# Minibinder designs against a YncE family protein

The target was a YncE family protein from Erythrobacteraceae.

Target sequence: MSPDGSQLWVSSNRDNVAYRLDPDTLEVRAEVPTGKVPIRLAMHPGGDYVVSSNYGSGDLTVIDTSTDTVERTIPVSGSSEVAQVTLVFSEDGTRLYAAETATDTIAEVDFASGEVLRRLPTGPGDDGLAVID

Starting binder sequence: ELAEFEADDLRVVVVEEDGKLYVDIYYNGNRVRFQLAPDGDPFNTNININLPDKKDKGYIDVDVYVDDDDDDDDPDVYIEVTYYR

Predicted complex (target, then binder):
């Protein structure tokens, strides 16, 4: 394994998994099960975790990148009818923001505890989750 | 090929072969292929690719999805790229 400071993750809605690829060879290094329809991935700013937003199951799969295993699953929307799609970490990595596009809300999740702290109405009403302060 | 994205060392190509959809990922001179969902179900056809953006100390999120709802020259394939820093 050639450490170059980069990680390559591919989620598959077909397989309900997150694949980790070797960035030098593109060989599948790990296959990590997710919830249903892992439509987005977000990387923790420190690179220690990758989180999938699972459209089909309405939860988040937290993957520990040091072991390439599921650390935990965080319930969020709980339903595919909420259309949970885009996911982004806050700059300091303490919060996750999950877009609930069918209900026009953003779920603010405390990353350490997995608690949904509140739901915010969307401003422009799309996937503008780049950074929320 | 139905759609293509290229930036830096990354190239993502969506192709149809024998009635199936694939995404080919080219990175640093190597290639891997993943099959997209076979049924044209609009929620089964996304692959997300997260790479560190070496230029901006962040990462790149590449979404590949298919919109197959009309009778024209279907399916429509989209690649959306978001840069995080």
């Amino acid at each position: 394994m050639s450490p170059d400071g980069s990680q390559l993750w591919v989620s598959s809605n077909r397989d309900n998994v997150a694949y980790r690829l070797d960035p030098d060879t593109l060989e599948v290094r790990a296959e990590v099960p997710t919830g249903k329809v892992p439509i987005r991935l977000a990387m923790h700013p420190g690179g220690d975790y990758v989180v999938s937003s699972n459209y089909g199951s309405g939860d988040l799969t937290v993957i520990d990148t040091s072991t390439d295993t599921v650390e935990r699953t965080i319930p969020v929307s709980g339903s595919s009818e909420v259309a949970q799609v885009t996911l982004v970490f806050s700059e300091d990595g303490t919060r996750l923001y999950a877009a609930e596009t069918a209900t026009d809300t953003i779920a603010e999740v405390d990353f350490a505890s997995g608690e949904v702290l509140r739901r915010l109405p969307t401003g422009p009403g799309d996937d503008g989750l780049a950074v929320i302060d | 090929e139905l759609a293509e994205f290229e930036a830096d060392d990354l190239r993502v190509v969506v192709v149809e072969e024998d009635g199936k959809l694939y995404v080919d990922i080219y990175y640093n001179g190597n290639r891997v292929r993943f099959q997209l969902a076979p049924d044209g179900d609009p929620f089964n056809t996304n692959i997300n690719i997260n790479l560190p953006d070496k230029k901006d100390k962040g990462y790149i999120d590449v979404d590949v999805y298919v919109d197959d709802d009309d009778d024209d020259d279907d399916p429509d394939v989209y690649i959306e790229v978001t840069y995080y820093r």

All structures and outcomes here were computed, not measured, with each effect judged from a prediction of the interface.

## Design 1: D61R

Binder D61, on strand 6, only grazed target R40 and L41. Swapping it for arginine left predicted binding about the same, so the starting design remained the parent. R61 hydrogen-bonded to the backbone of target L87, but neither this bond nor the charge reversal seemed to matter much.

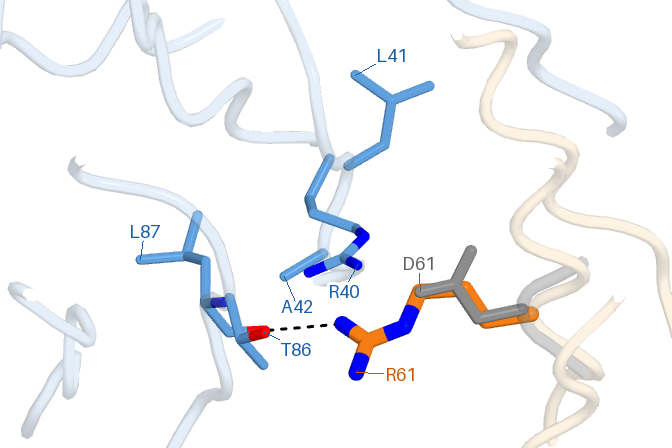
D61R near target R40, L41 and L87, with the old side chain in gray, the new one in orange and target residues in blue. In every panel, a dashed line is a polar contact in that particular model; the description keeps to bonds found in a majority of the models.

## Design 2: I49H

On strand 5, binder I49 rested against target V10. With histidine there, the design was far less likely to bind, by the model, and was dropped. No reliable pose emerged. A polar ring probably suited this hydrophobic spot poorly.

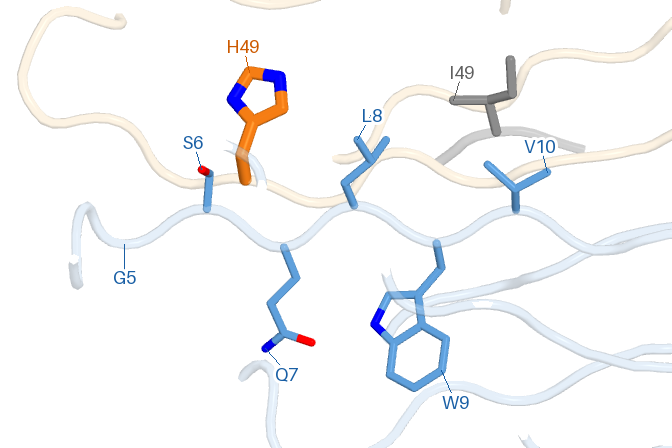
I49H laid onto the parent's pose, beside target L8, W9 and V10.

## Design 3: F34Y

Binder F34, on strand 4, sat against target V10, Y19 and L21. Tyrosine was predicted to weaken binding sharply and was not kept. The model could not place the binder with confidence. Since tyrosine adds only a hydroxyl, the patch may have lacked room for that group or a partner to hydrogen-bond with it.

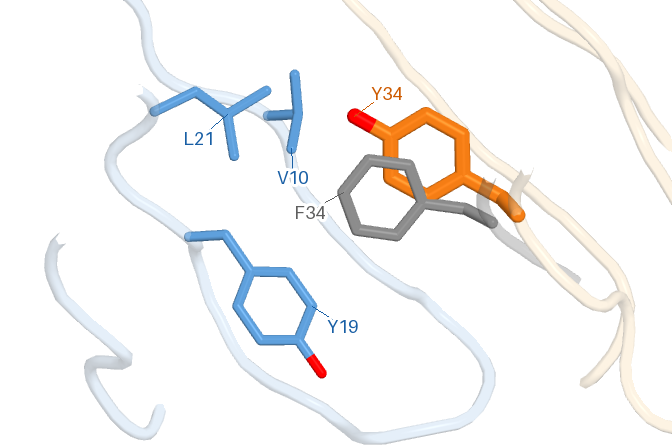
F34Y with target V10, Y19 and L21.

## Design 4: Y59S

Binder Y59, on strand 6, leaned on target M43. The modelled interaction hardly changed with serine, and the parent stayed. S59 made no lasting contact with the target, suggesting that the ring had contributed little at this stage.

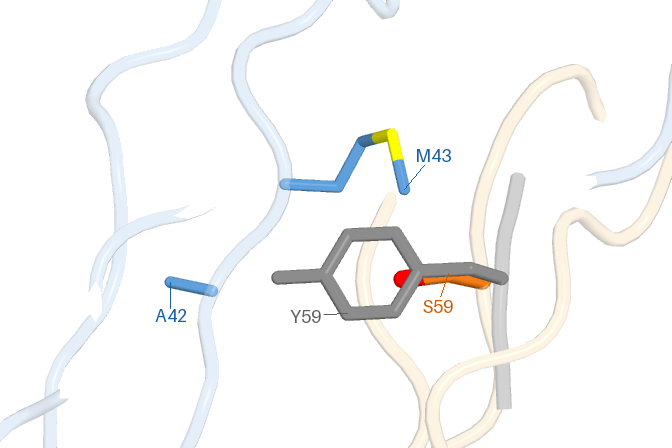
Y59S beside target A42 and M43.

## Design 5: P52W

Binder P52, on strand 5, lay against target S6 and Q7. Tryptophan made the modelled interaction stronger, and this design became the parent.

W52 formed a backbone-to-backbone hydrogen bond with target Q7, and it contacted Q7, M43, G46 and G47. Binder K54 also gained a backbone bond to target G5, and binder I47 met target S12. Proline has no amide hydrogen to donate, so replacing it probably let the strands pair further, while the large indole covered more surface.

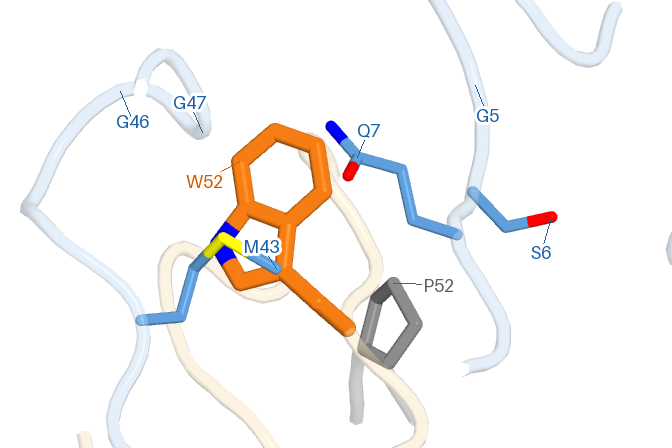
P52W with target Q7, M43, G46 and G47.

## Design 6: N46Q + D63E

Binder N46, on strand 5, hydrogen-bonded to target N13 and the backbone of target I39. Binder D63, on strand 6, formed a salt bridge with target R40. Lengthening both side chains had little effect on predicted binding, and neither mutation was carried forward.

Q46 bonded to N13 backbone to backbone but lost the I39 bond. E63 preserved the salt bridge, and binder I47 picked up target V10. Either acid apparently could reach R40.

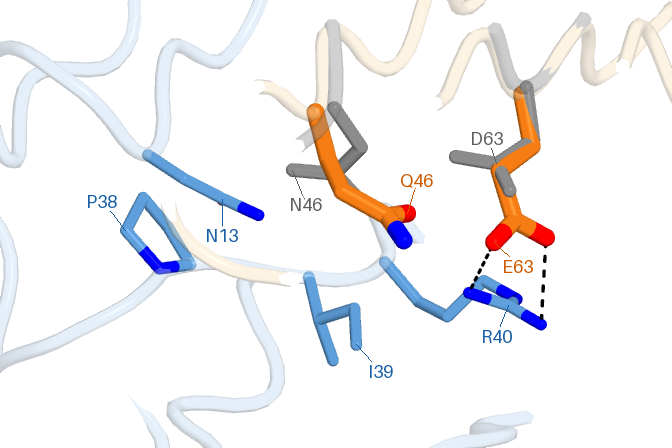
N46Q + D63E with target N13, I39 and R40.

## Design 7: F43K + N46S + Y59W + Y84W

In the parent, binder loop residue F43 touched target V37 and Y55, and binder N46 bonded to target N13 and I39. Binder Y59 met target A42 and M43, and binder Y84 met target V88. The combined design was about as likely to bind, by the model, and the parent was retained.

S46 held N13 through its backbone, W59 lost steady contact, and W84 lay against target E91. Target R14 lost binder A37 but gained a salt bridge from binder D39 and hydrogen bonds from the backbones of binder D41 and K43. Gains and losses may have cancelled.

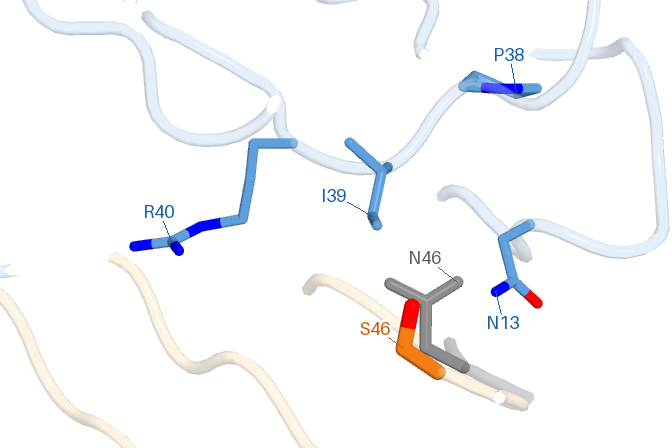
N46S near target N13, P38 and I39.

## Design 8: Y26F + F34A

Binder Y26, on strand 3, had no regular target contact, whereas binder F34 covered target V10, Y19 and L21. The modelled interaction became much weaker, and the pair was discarded.

Neither new residue held the target. Binder A37, F43 and I47 lost contacts too, although binder Y27 bonded to target S6 and binder D61 paired with target R40. Stripping the ring from the hydrophobic patch was the likelier cause, but Y26F was never tested alone.

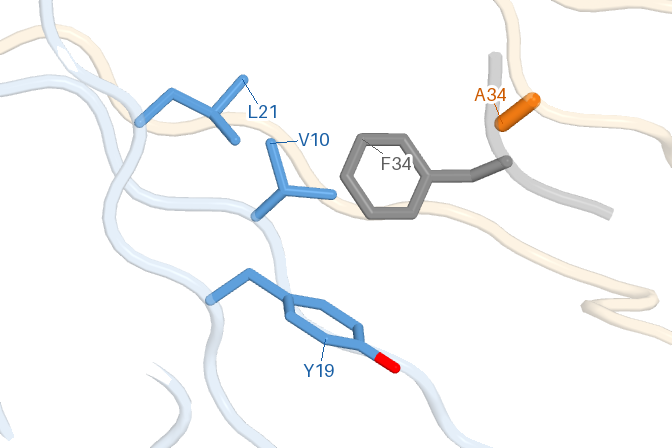
F34A with target V10, Y19 and L21.

## Design 9: Y26F + N30Q + F34N + D53Q

Binder N30 bonded to the backbone of target D24 and touched T25 and L26. Binder F34 occupied its hydrophobic patch, binder D53 brushed target G5 and S6, and binder Y26 made no stable contact. Together these mutations were predicted to weaken binding greatly, so the parent stood.

The binder had no trustworthy placement. Putting a small polar amide at position 34 was a plausible cause, though the other mutations could have contributed.

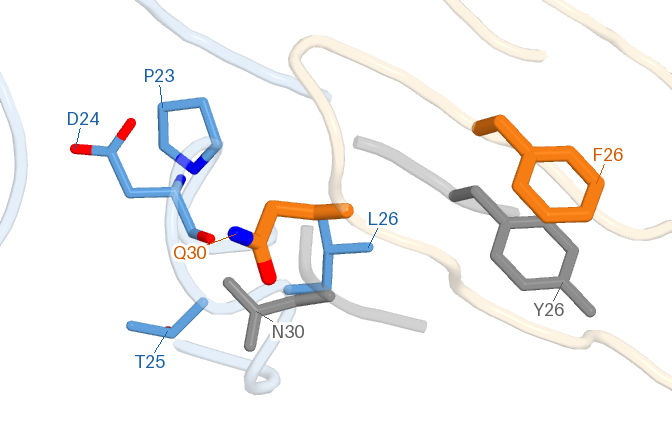
N30Q and Y26F near target P23, D24, T25 and L26.

## Design 10: V32Y + I47Q + I49L + K54N

Binder V32, I47 and I49 contacted target L26, S12 and V10, respectively, and binder K54 shared a backbone bond with target G5. By the model, the resulting design was much less likely to bind, and it was set aside.

Its pose was too uncertain to read contacts from. Tyrosine might have crowded L26, or glutamine might have removed useful hydrophobic surface, but the effects could not be separated.

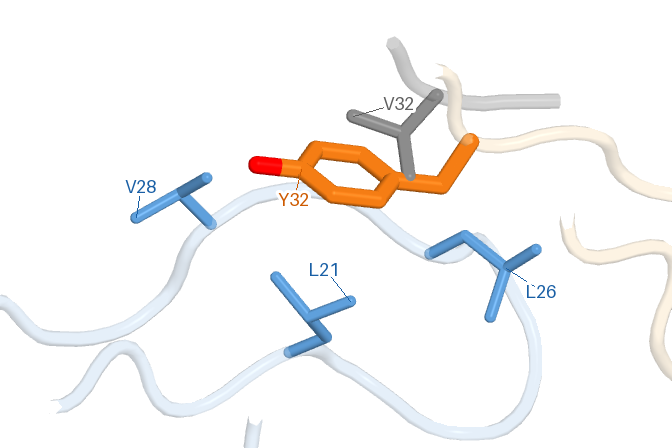
V32Y beside target L21, L26 and V28.

## Design 11: N44F + N50L

Binder loop residue N44 skimmed target N13. Binder N50, on strand 5, paired with the backbone of target W9, and both touched target L41 and bonded to its backbone. The two mutations were predicted to strengthen binding, giving a new parent.

F44 lay against target I39 and bonded to N13 through its backbone. L50 kept the W9 pairing and traded the L41 hydrogen bond for wider contact with target L41, A42 and M43. Binder Y59 gained a bond to the M43 backbone. Both new side chains probably helped cover nonpolar surface, though neither was tested separately.

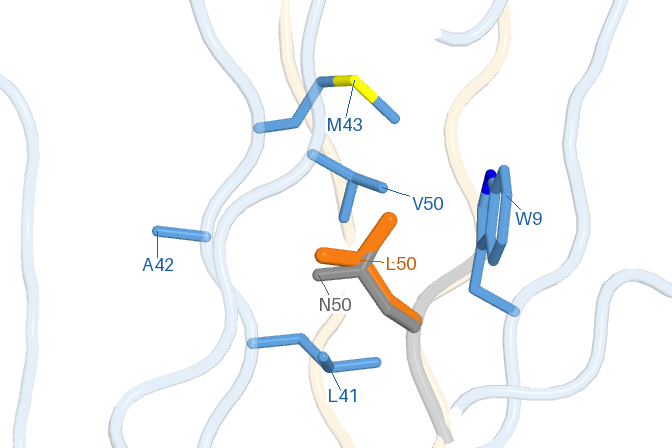
N50L with target W9, L41, A42 and M43.

## Design 12: Q35L

Binder Q35, on strand 4, lay along target R14 and hydrogen-bonded to it. With leucine, the modelled interaction grew stronger, and the mutation was carried forward.

L35 itself had no consistent target contact. Instead, binder F44, T45 and N46 gained contacts with target V37, R14 and N13, respectively. The benefit may have been indirect, with the release of R14 letting the start of strand 5 settle closer.

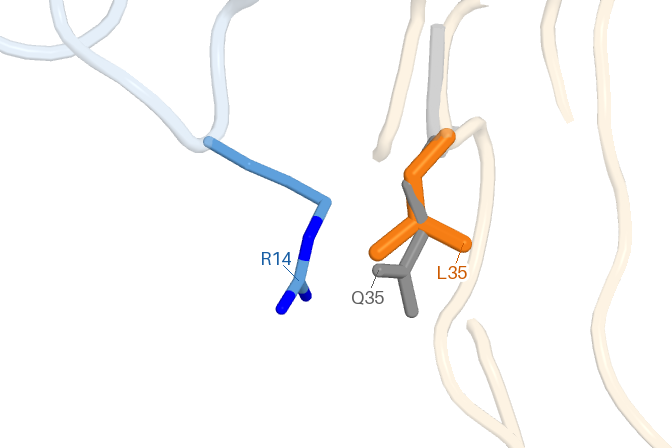
Q35L beside target R14.

## Design 13: E80D

Binder E80, on strand 7, formed a salt bridge with target R40. Shortening it to aspartate made no real difference to predicted binding, and E80 was retained. D80 only just reached R40. The bridge appeared dispensable, perhaps because binder D63 also paired with that arginine.

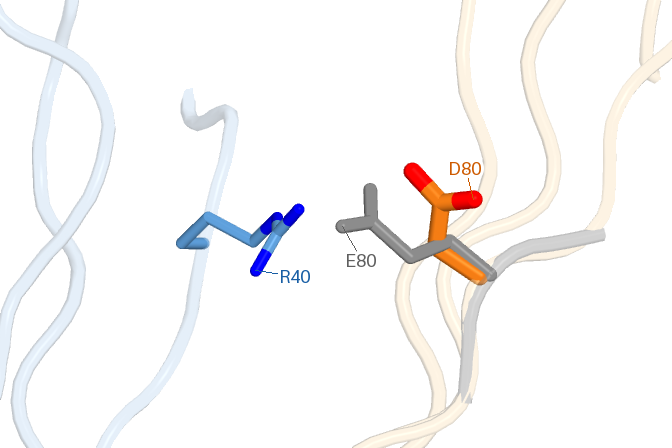
E80D beside target R40.

## Design 14: L36Q + R85K

Binder L36, on strand 4, was at the fringe of target R14, and the binder's terminal R85 formed a salt bridge with target E91. The modelled interaction got weaker, and the parent was kept.

Q36 remained marginal, while K85 no longer held E91. Binder T45 also lost a hydrogen bond to target N13, and binder N46 lost packing against it. Either the broken bridge or the looser hold on N13 could have explained the decline.

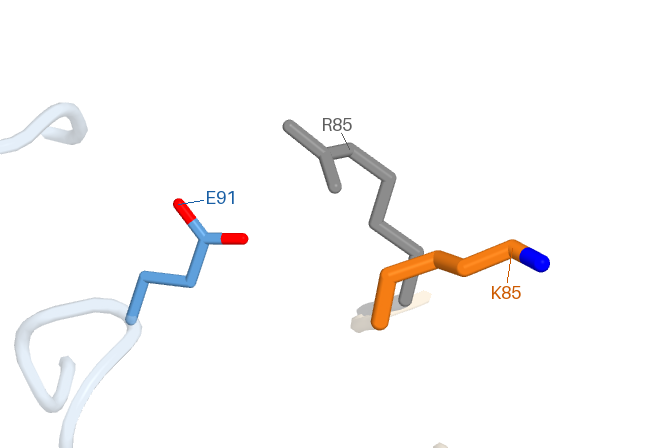
R85K beside target E91.

## Design 15: I49L

Binder I49 still sat against target V10. Leucine left the design about equally likely to bind, by the model, and was not adopted. L49 touched both V10 and target L8. Together with I49H, this suggested a need for an aliphatic side chain, with some freedom in its branching. It also made I49L an unlikely sole cause of the drop in design 10.

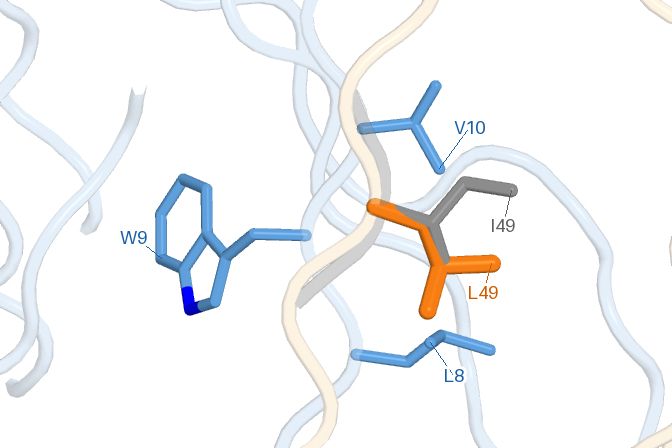
I49L with target L8, W9 and V10.

## Design 16: E1S + R31K + G40K + D53R

Binder E1 and G40 had no persistent target contacts. Binder R31 grazed target L26, and binder D53 lay at the edge of target G5 and S6. This set was predicted to strengthen binding and became the parent.

R53 rested against S6, K31 stayed marginal, and S1 and K40 still had no steady partner. Binder K54 lost its backbone bond to G5. These contacts did not clearly explain the gain. A more positive binder may have suited the acidic target, but no mutation could be credited individually.

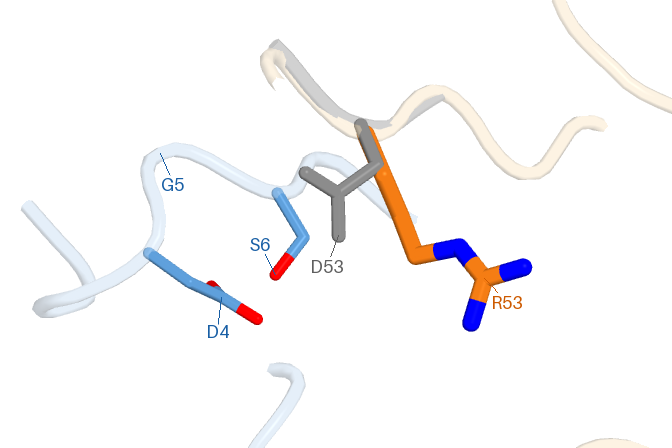
D53R near target D4, G5 and S6.

## Design 17: F34L + I47V + L50E + Y59H

Binder F34 covered target V10, Y19 and L21, and binder I47 touched target S12. Binder L50 contacted target L41, A42 and M43, while binder Y59 met A42 and M43 and bonded to the latter's backbone. The modelled interaction became far weaker, and the mutations were dropped.

L34 reached only V10, and V47 and H59 made just glancing contacts. E50 kept the pairing with target W9 and bonded to the M43 backbone, but lost A42. Binder F44 lost its bond to target N13. Reduced hydrophobic coverage and a charge beside nonpolar residues were both plausible causes.

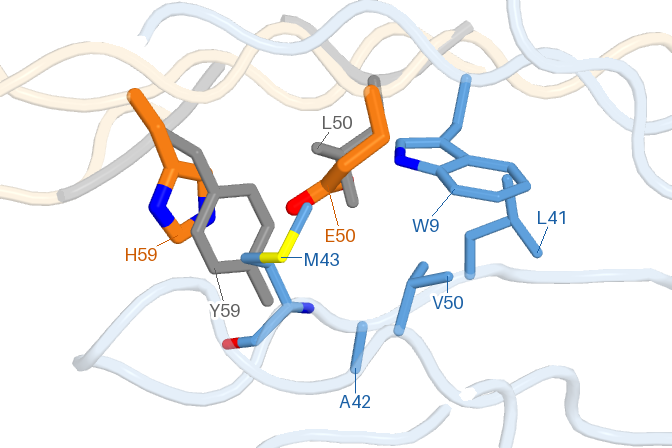
L50E and Y59H with target L41, A42 and M43.

## Final design

Design 16 was the best overall, carrying E1S + R31K + Q35L + G40K + N44F + N50L + P52W + D53R. It had a confidently predicted interface and was far more likely to bind, by the model, than the starting design.

Final binder sequence: SLAEFEADDLRVVVVEEDGKLYVDIYYNGNKVRFLLAPDKDPFFTNINILLWRKKDKGYIDVDVYVDDDDDDDDPDVYIEVTYYR

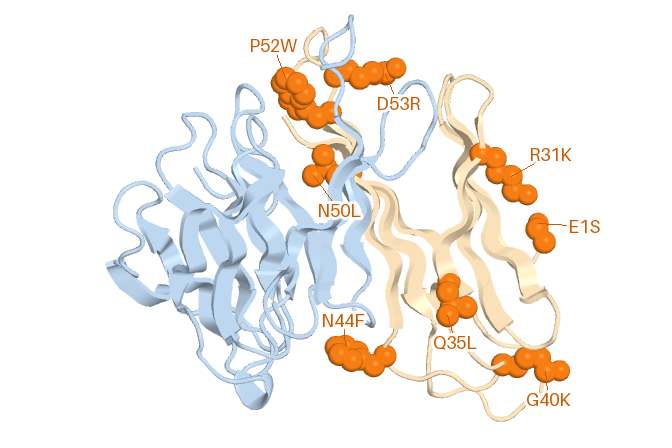
The final complex, with the target in pale blue, the binder in pale orange and side chains that differ from the start as orange spheres.

## What the target wants from a binder

The predictions favored a paired strand, with binder positions 46, 48, 50 and 52 bonding backbone to backbone with target N13, S11, W9 and Q7. Along it, they preferred tryptophan over proline at 52 and isoleucine or leucine at 49. Phenylalanine at 44 and leucine at 50, introduced together, suited the nonpolar surface from target I39 to M43.

On strand 4, the predictions favored phenylalanine at binder 34 against target V10, Y19 and L21. Every design that replaced it fared far worse, although only tyrosine was tested alone. Leucine was preferred over glutamine at 35. Binder Y27, N30 and V32 covered the target's P23 to L26 loop, but their individual importance was unresolved.

Binder positions 59, 61 and 80 and the side chain at 46 looked more forgiving, and either acid at 63 could pair with target R40. The predictions argued for avoiding histidine at 49 and any replacement of F34, and, less specifically, the combinations that put a charge at 50 or disturbed contacts with target N13 and E91.